The target is the hemolysin expression modulating protein of Enterobacterales, a small helical protein that helps regulate gene expression. The site is a largely helical surface, with a hydrophobic patch in the middle and charged side chains around it.

Target sequence: MMNRIEYLYKFRKCLKLDSVERLYEHMRDKIPDCDQLAFIGAYDHRKAEIIFGTVWDKVPQQAWGMVK

The starting design, a 94-residue minibinder: SRLRDAAIRLYRYLQEADPDAEELIEAVAEVSRLAEGPRARRRVIRILAGAAEDAADDPMLSNRLRRAATFMEETGSGPASREEIASFVAEVRQ

At the outset, the binder's first and third helices lie across the site. Its I8, Y11, I47 and A51 cover the patch formed by target L37, I40 and G41. Around them, binder R12 pairs with target D44, binder R43 and R46 pair with target D33, and binder D54 hydrogen bonds to the backbone of target R4. All structures here are computed, and the effect of each substitution is inferred from the predicted interface rather than measured.

## Round 1: R4->Y

Where R4->Y is made in the binder's first helix, predicted affinity is preserved. The arginine forms a salt bridge with target D29, rests against Q36 and hydrogen bonds to the backbone of R28, though it also sits near that residue's positive charge. Tyrosine keeps the Q36 contact and hydrogen bonds to target D33 instead. Elsewhere, binder D5 loses its salt bridge to target R28, while binder A17, D57 and D58 pick up contacts. The gains and losses seem to cancel, and the starting design stays.

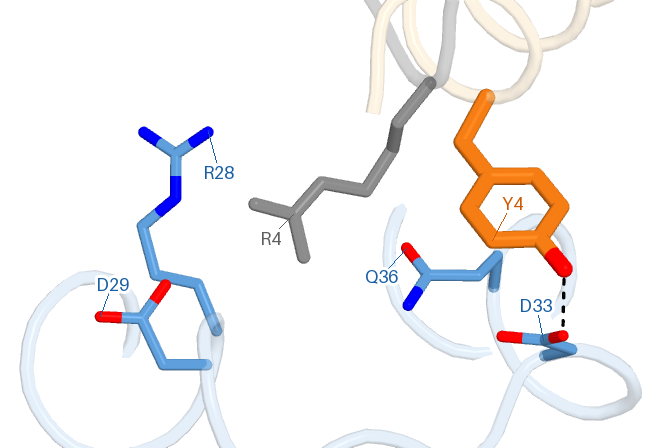
R4->Y, with the old side chain in gray, the new one in orange, and target R28, D29, D33 and Q36 in blue. Here and below, any dashes link polar atoms that lie close in one sampled model; only those that persist from model to model count as bonds in the text.

## Round 2: R12->L

Carrying R12->L, the modelled complex appears less stable than the starting one. This first-helix arginine pairs with target D44 and contacts K68, at the price of lying near the positive K47. The leucine variant cannot be placed reliably, so its contacts are unknown, but losing the charge opposite D44 is a plausible cause. The arginine stays.

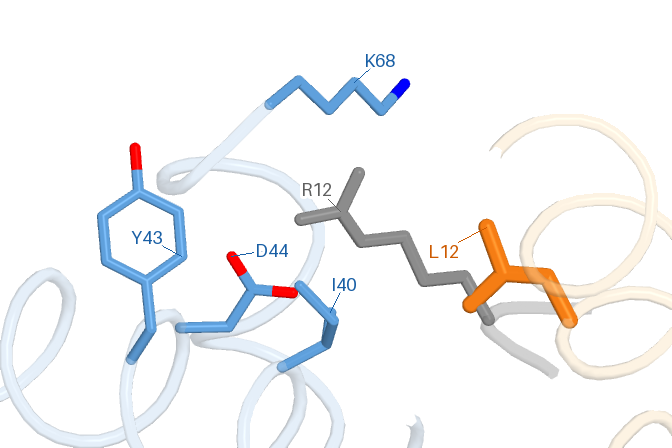
R12->L, shown with target I40, Y43, D44 and K68.

## Round 3: R4->D

With R4->D, the binder is predicted to engage the target less readily, and no dependable bound arrangement emerges. Aspartate might seem a good partner for target R28, but the acidic D29 and D33 are also nearby. Since neutral tyrosine is tolerated here, the trouble probably lies in adding a short, negative side chain more than in removing a positive one. The substitution is dropped.

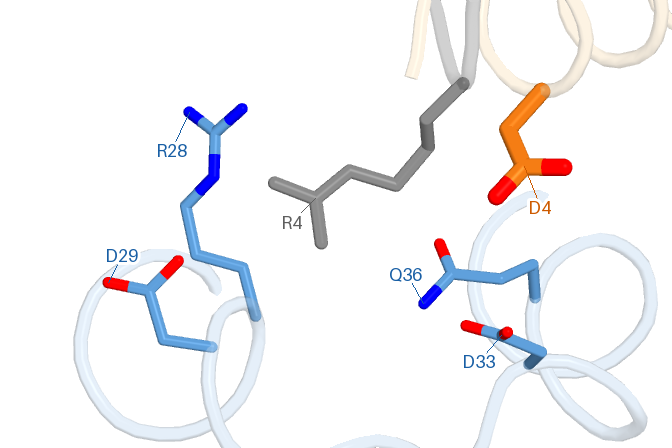
R4->D among target R28, D29, D33 and Q36.

## Round 4: L48->E

When L48->E is made in the third helix, computed affinity slips. The leucine only grazes target L37, so there is little direct contact to lose, and the variant's placement is too uncertain to interpret. A charge may be unwelcome beside the hydrophobic patch, or it may disturb the binder's own packing. Leucine is retained.

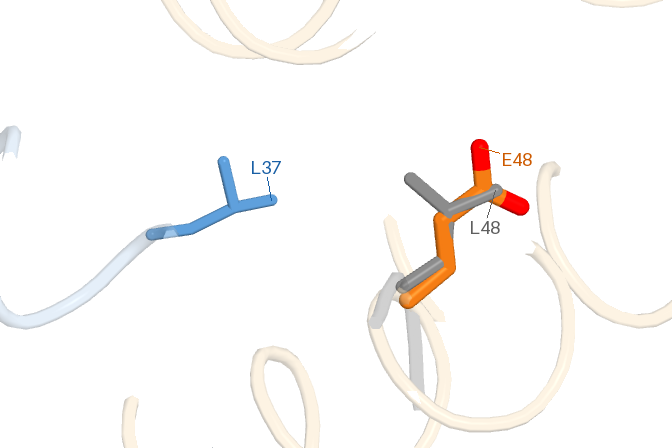
L48->E near target L37, with the variant laid onto the earlier design's pose.

## Round 5: E16->M

With E16->M, the predicted complex looks more stable than the starting one. The position lies in the loop after the first helix, and both glutamate and methionine merely brush target Q61, so the side chain's own contacts don't explain the gain.

Its neighbors do change. Binder Q15 and A17 gain backbone hydrogen bonds with target Q61, and A17 settles against that residue. Meanwhile, binder R4 and D5 lose their salt bridges to target D29 and R28, and binder R12 no longer leans on target K68. Methionine may let the loop seat better against Q61. E16->M is carried forward in the best design so far.

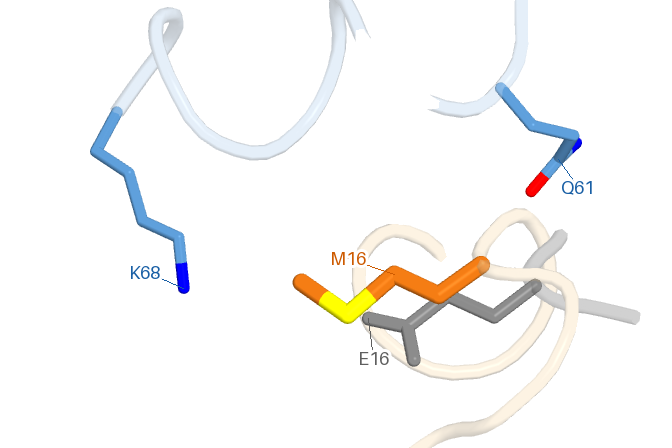
E16->M, shown with target Q61 and K68.

## Round 6: R43->N

Given R43->N, the binder is expected to bind less readily. From the third helix, the arginine lies against target D33 and forms a salt bridge with it, whereas the shorter, neutral asparagine makes no lasting target contact. Binder R4 also loses its hydrogen bond to the backbone of target R28. New contacts from binder R12 to target I40 and from binder Q15 to target D44 apparently fail to compensate, and R43 is kept.

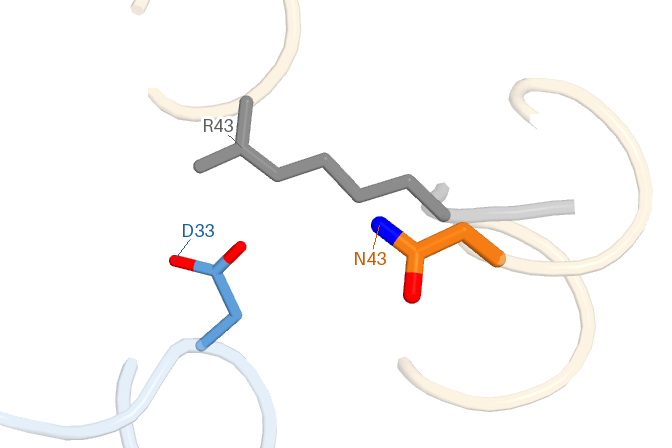
R43->N opposite target D33.

## Round 7: Q15->M

Where Q15->M is made at the end of the first helix, predicted affinity falls. Both side chains lie against target W64, and the backbone hydrogen bond with target Q61 survives, so the local contacts offer little explanation. The visible loss is elsewhere, in a salt bridge that the best design so far makes between binder D58 and target K58. A polar tip at position 15 may also suit the nearby target D44 better. Methionine is not adopted.

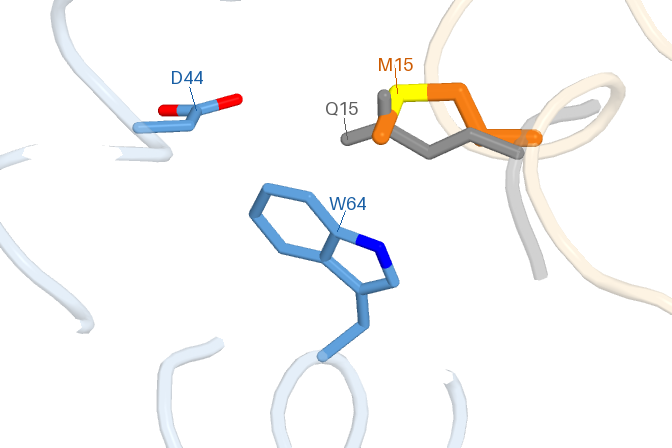
Q15->M beside target D44 and W64.

## Round 8: A51->Y

Carrying A51->Y, the modelled complex appears far less stable than the best design so far. The alanine's methyl group sits directly against target L37, where the third helix crosses the hydrophobic patch. The tyrosine variant has no trustworthy placement, but the likely reading is steric: a large ring in so close a junction would hold the helices apart. The substitution is discarded.

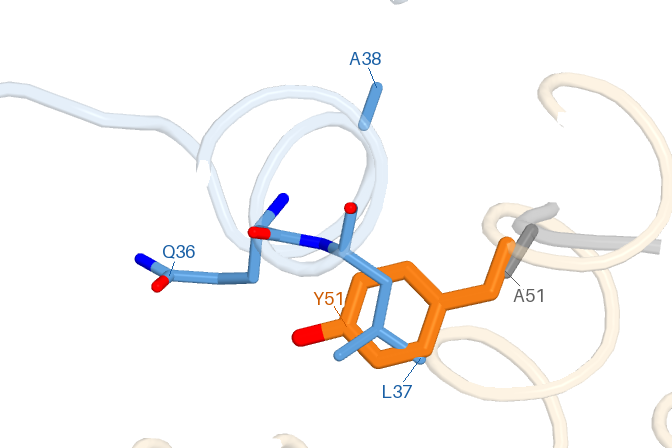
A51->Y with target Q36, L37 and A38, the variant superimposed on the earlier design's pose.

## Round 9: D58->Q

With D58->Q, the binder is predicted to bind much less readily. The aspartate, in the loop after the third helix, forms a salt bridge with target K58. Glutamine is still polar but has no charge to offer the lysine, and how this variant would sit on the target is unresolved. The charge pair may help secure this edge of the interface, so D58 stays.

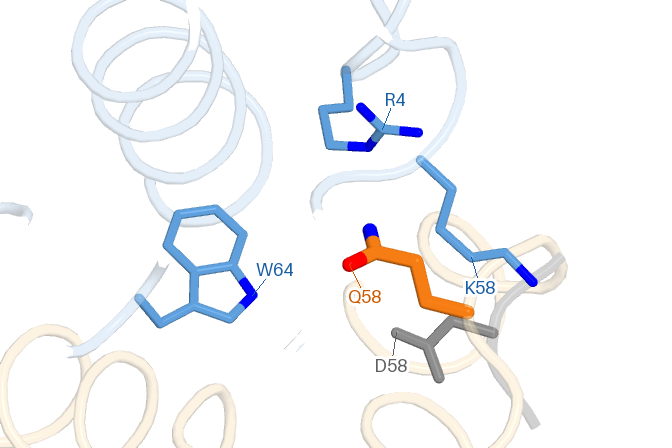
D58->Q, shown with target R4, K58 and W64.

## Round 10: D54->A

Once D54->A is made, computed affinity slips. This third-helix aspartate nestles against target N3 and R4 and accepts a hydrogen bond from the latter's backbone. Alanine keeps only the N3 contact, and a new contact between binder D57 and target I5 does not appear to make up the difference. A side chain that can meet the target's backbone seems valuable here, and the aspartate is retained.

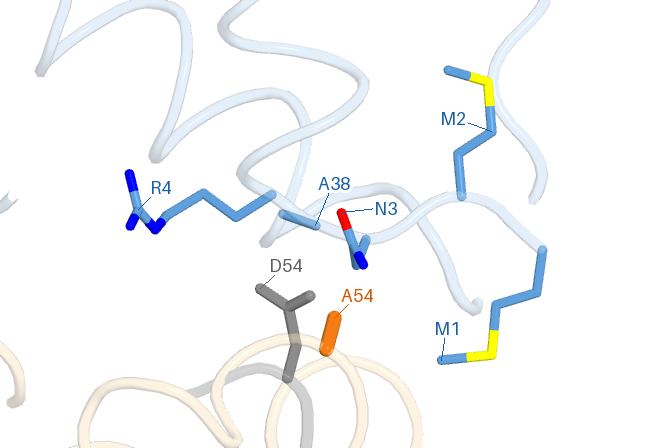
D54->A beside target M1, M2, N3, R4 and A38.

## Round 11: Q15->R

Carrying Q15->R, the predicted complex appears far more stable than the best design so far. Arginine preserves the contact with target W64 and the backbone hydrogen bond with Q61, and it also reaches target D44, lying against it and forming a salt bridge.

The comparison with methionine is useful. Both can lay a long side chain against the tryptophan, but only arginine ends in a positive charge, so the pairing with D44 is the likely source of the gain. Q15->R joins E16->M in the best design so far.

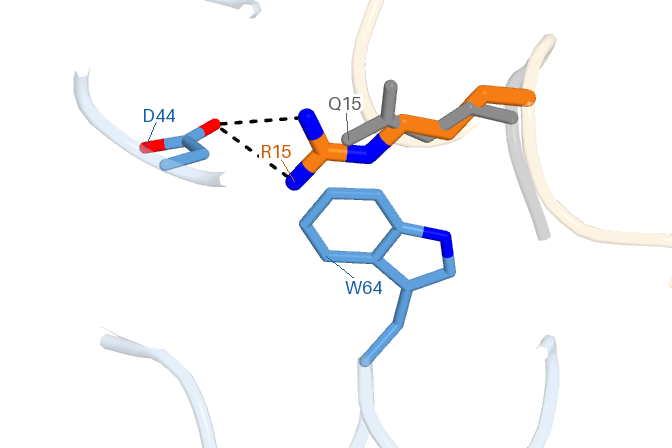
Q15->R beside target D44 and W64.

## Round 12: E30->N

With E30->N, the binder is expected to bind about as before. The position is on the second helix, and neither residue makes a sustained contact with the target, which fits the lack of effect. The glutamate stays.

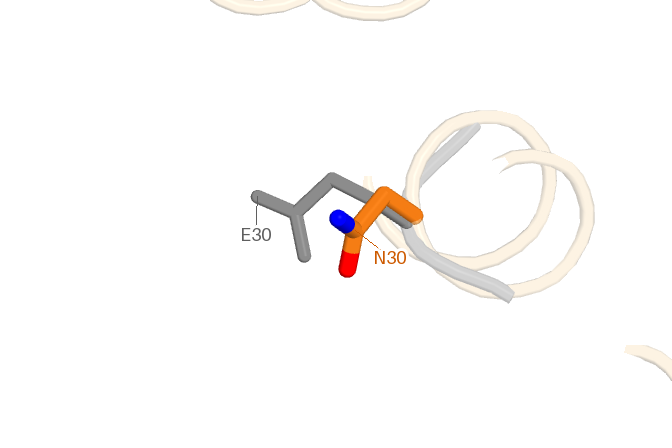
E30->N, with no target residue close enough to be drawn.

## Round 13: S1->D

Where S1->D is made, predicted affinity holds about level. Neither serine nor aspartate at the binder's N terminus engages the target consistently, so the added charge presumably has little to act on. It is not carried forward.

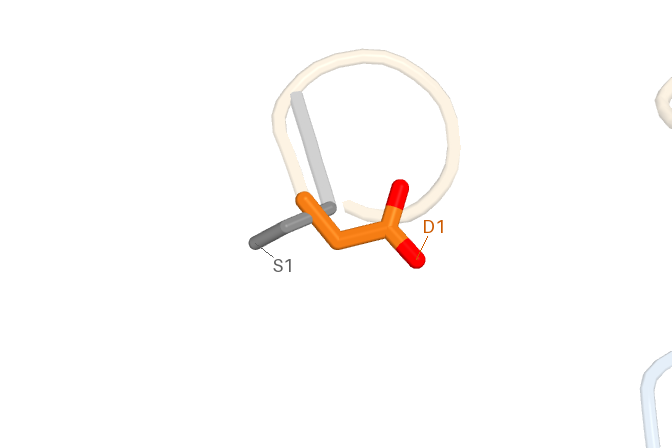
S1->D, with no target residue near enough to show.

## Round 14: D58->V

Bearing D58->V, the modelled complex looks far less stable than the best design so far. Valine still touches target K58 but cannot form the salt bridge. Binder D54 gains a salt bridge to target R4 and binder D57 a backbone hydrogen bond with K58, but D54 loses contact with target N3. Across the interface, binder R15 loses its hydrogen bond with target Q61, and A17 no longer rests on that residue.

A polar and a hydrophobic replacement have now both fared badly, which points to the aspartate's charge, or perhaps the loop shape it supports. D58 is kept.

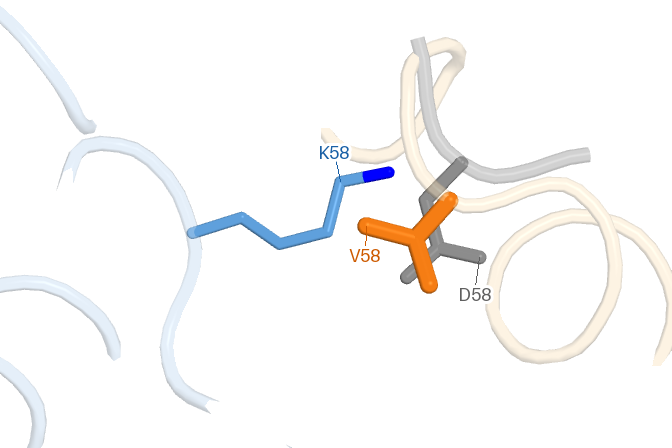
D58->V opposite target K58.

## Round 15: L48->I

Given L48->I, the binder is predicted to bind much as it did. Isoleucine, like leucine, makes only glancing contact with target L37. Set beside the glutamate result, this suggests that hydrophobic character matters more here than exact shape. Leucine remains.

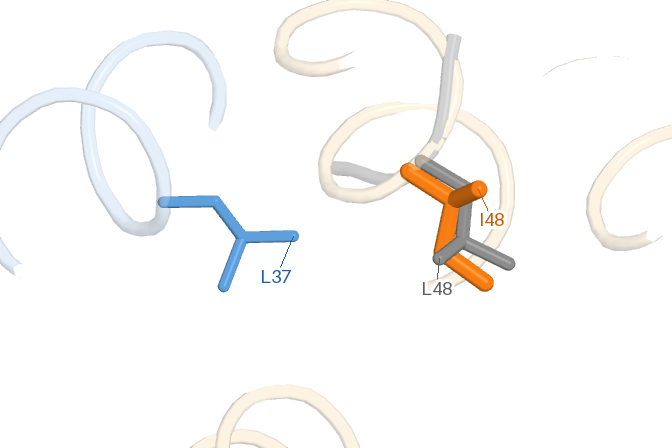
L48->I near target L37.

## Round 16: A51->G

Where A51->G is made, predicted affinity climbs. Glycine gives up alanine's direct packing against target L37 and only skims C34 and L37, yet contacts appear around it: binder I47 with target Q36, binder E53 with target M1, and L65, on the binder's fourth helix, with target L37.

Glycine usually costs a helix some stability, but removing the methyl group may let the two surfaces settle closer together. That would also fit the large predicted loss with tyrosine. A51->G is carried forward.

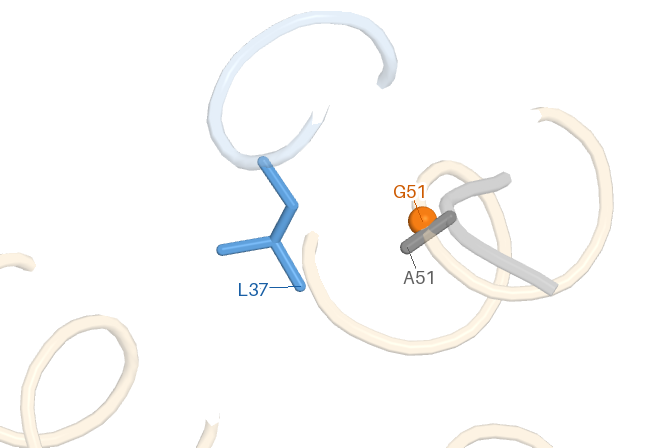
A51->G beside target L37.

## The resulting design

The best design overall carries E16->M, Q15->R and A51->G. It is predicted to bind far better than the starting design, and its interface is modelled with confidence.

Final sequence: SRLRDAAIRLYRYLRMADPDAEELIEAVAEVSRLAEGPRARRRVIRILAGGAEDAADDPMLSNRLRRAATFMEETGSGPASREEIASFVAEVRQ

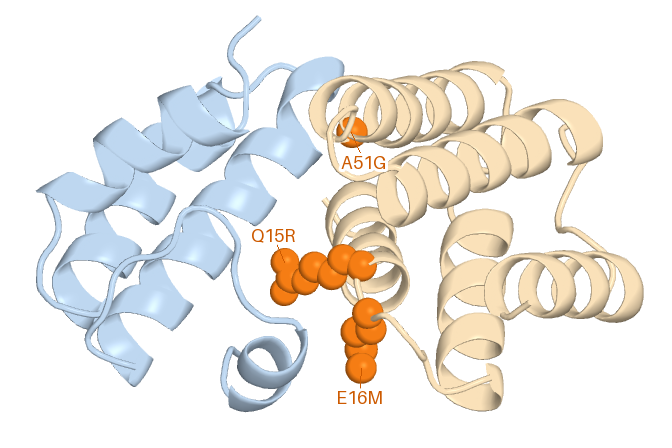
The whole final complex, with the target in pale blue, the binder in pale orange, and the side chains that differ from the start as orange spheres.

## What this target wants

The predictions favor a close hydrophobic fit over target L37, I40 and G41, supplied by binder I8, Y11, I47 and L65, though those residues are never varied here. Binder position 51 does best with the smallest residue tried, glycine, and position 48 accepts either leucine or isoleucine.

Around that center, they favor arginines facing the target's acids: binder R12 and R15 at target D44, with R15 also lying against W64, and binder R43 and R46 at target D33. They favor aspartate at binder position 54, for the backbone of target R4, and strongly at position 58, although the latter's salt bridge to target K58 is seen in earlier designs and is not among the final contacts. Methionine is preferred to glutamate at binder position 16, perhaps because it helps the neighboring backbone meet target Q61.

On the binder, the predictions argue against bulk at 51, an acid at 4 or 48, and neutral replacements for the charged residues at 12, 15, 43, 54 and 58. The substitutions tried away from the interface, at 1 and 30, make little predicted difference.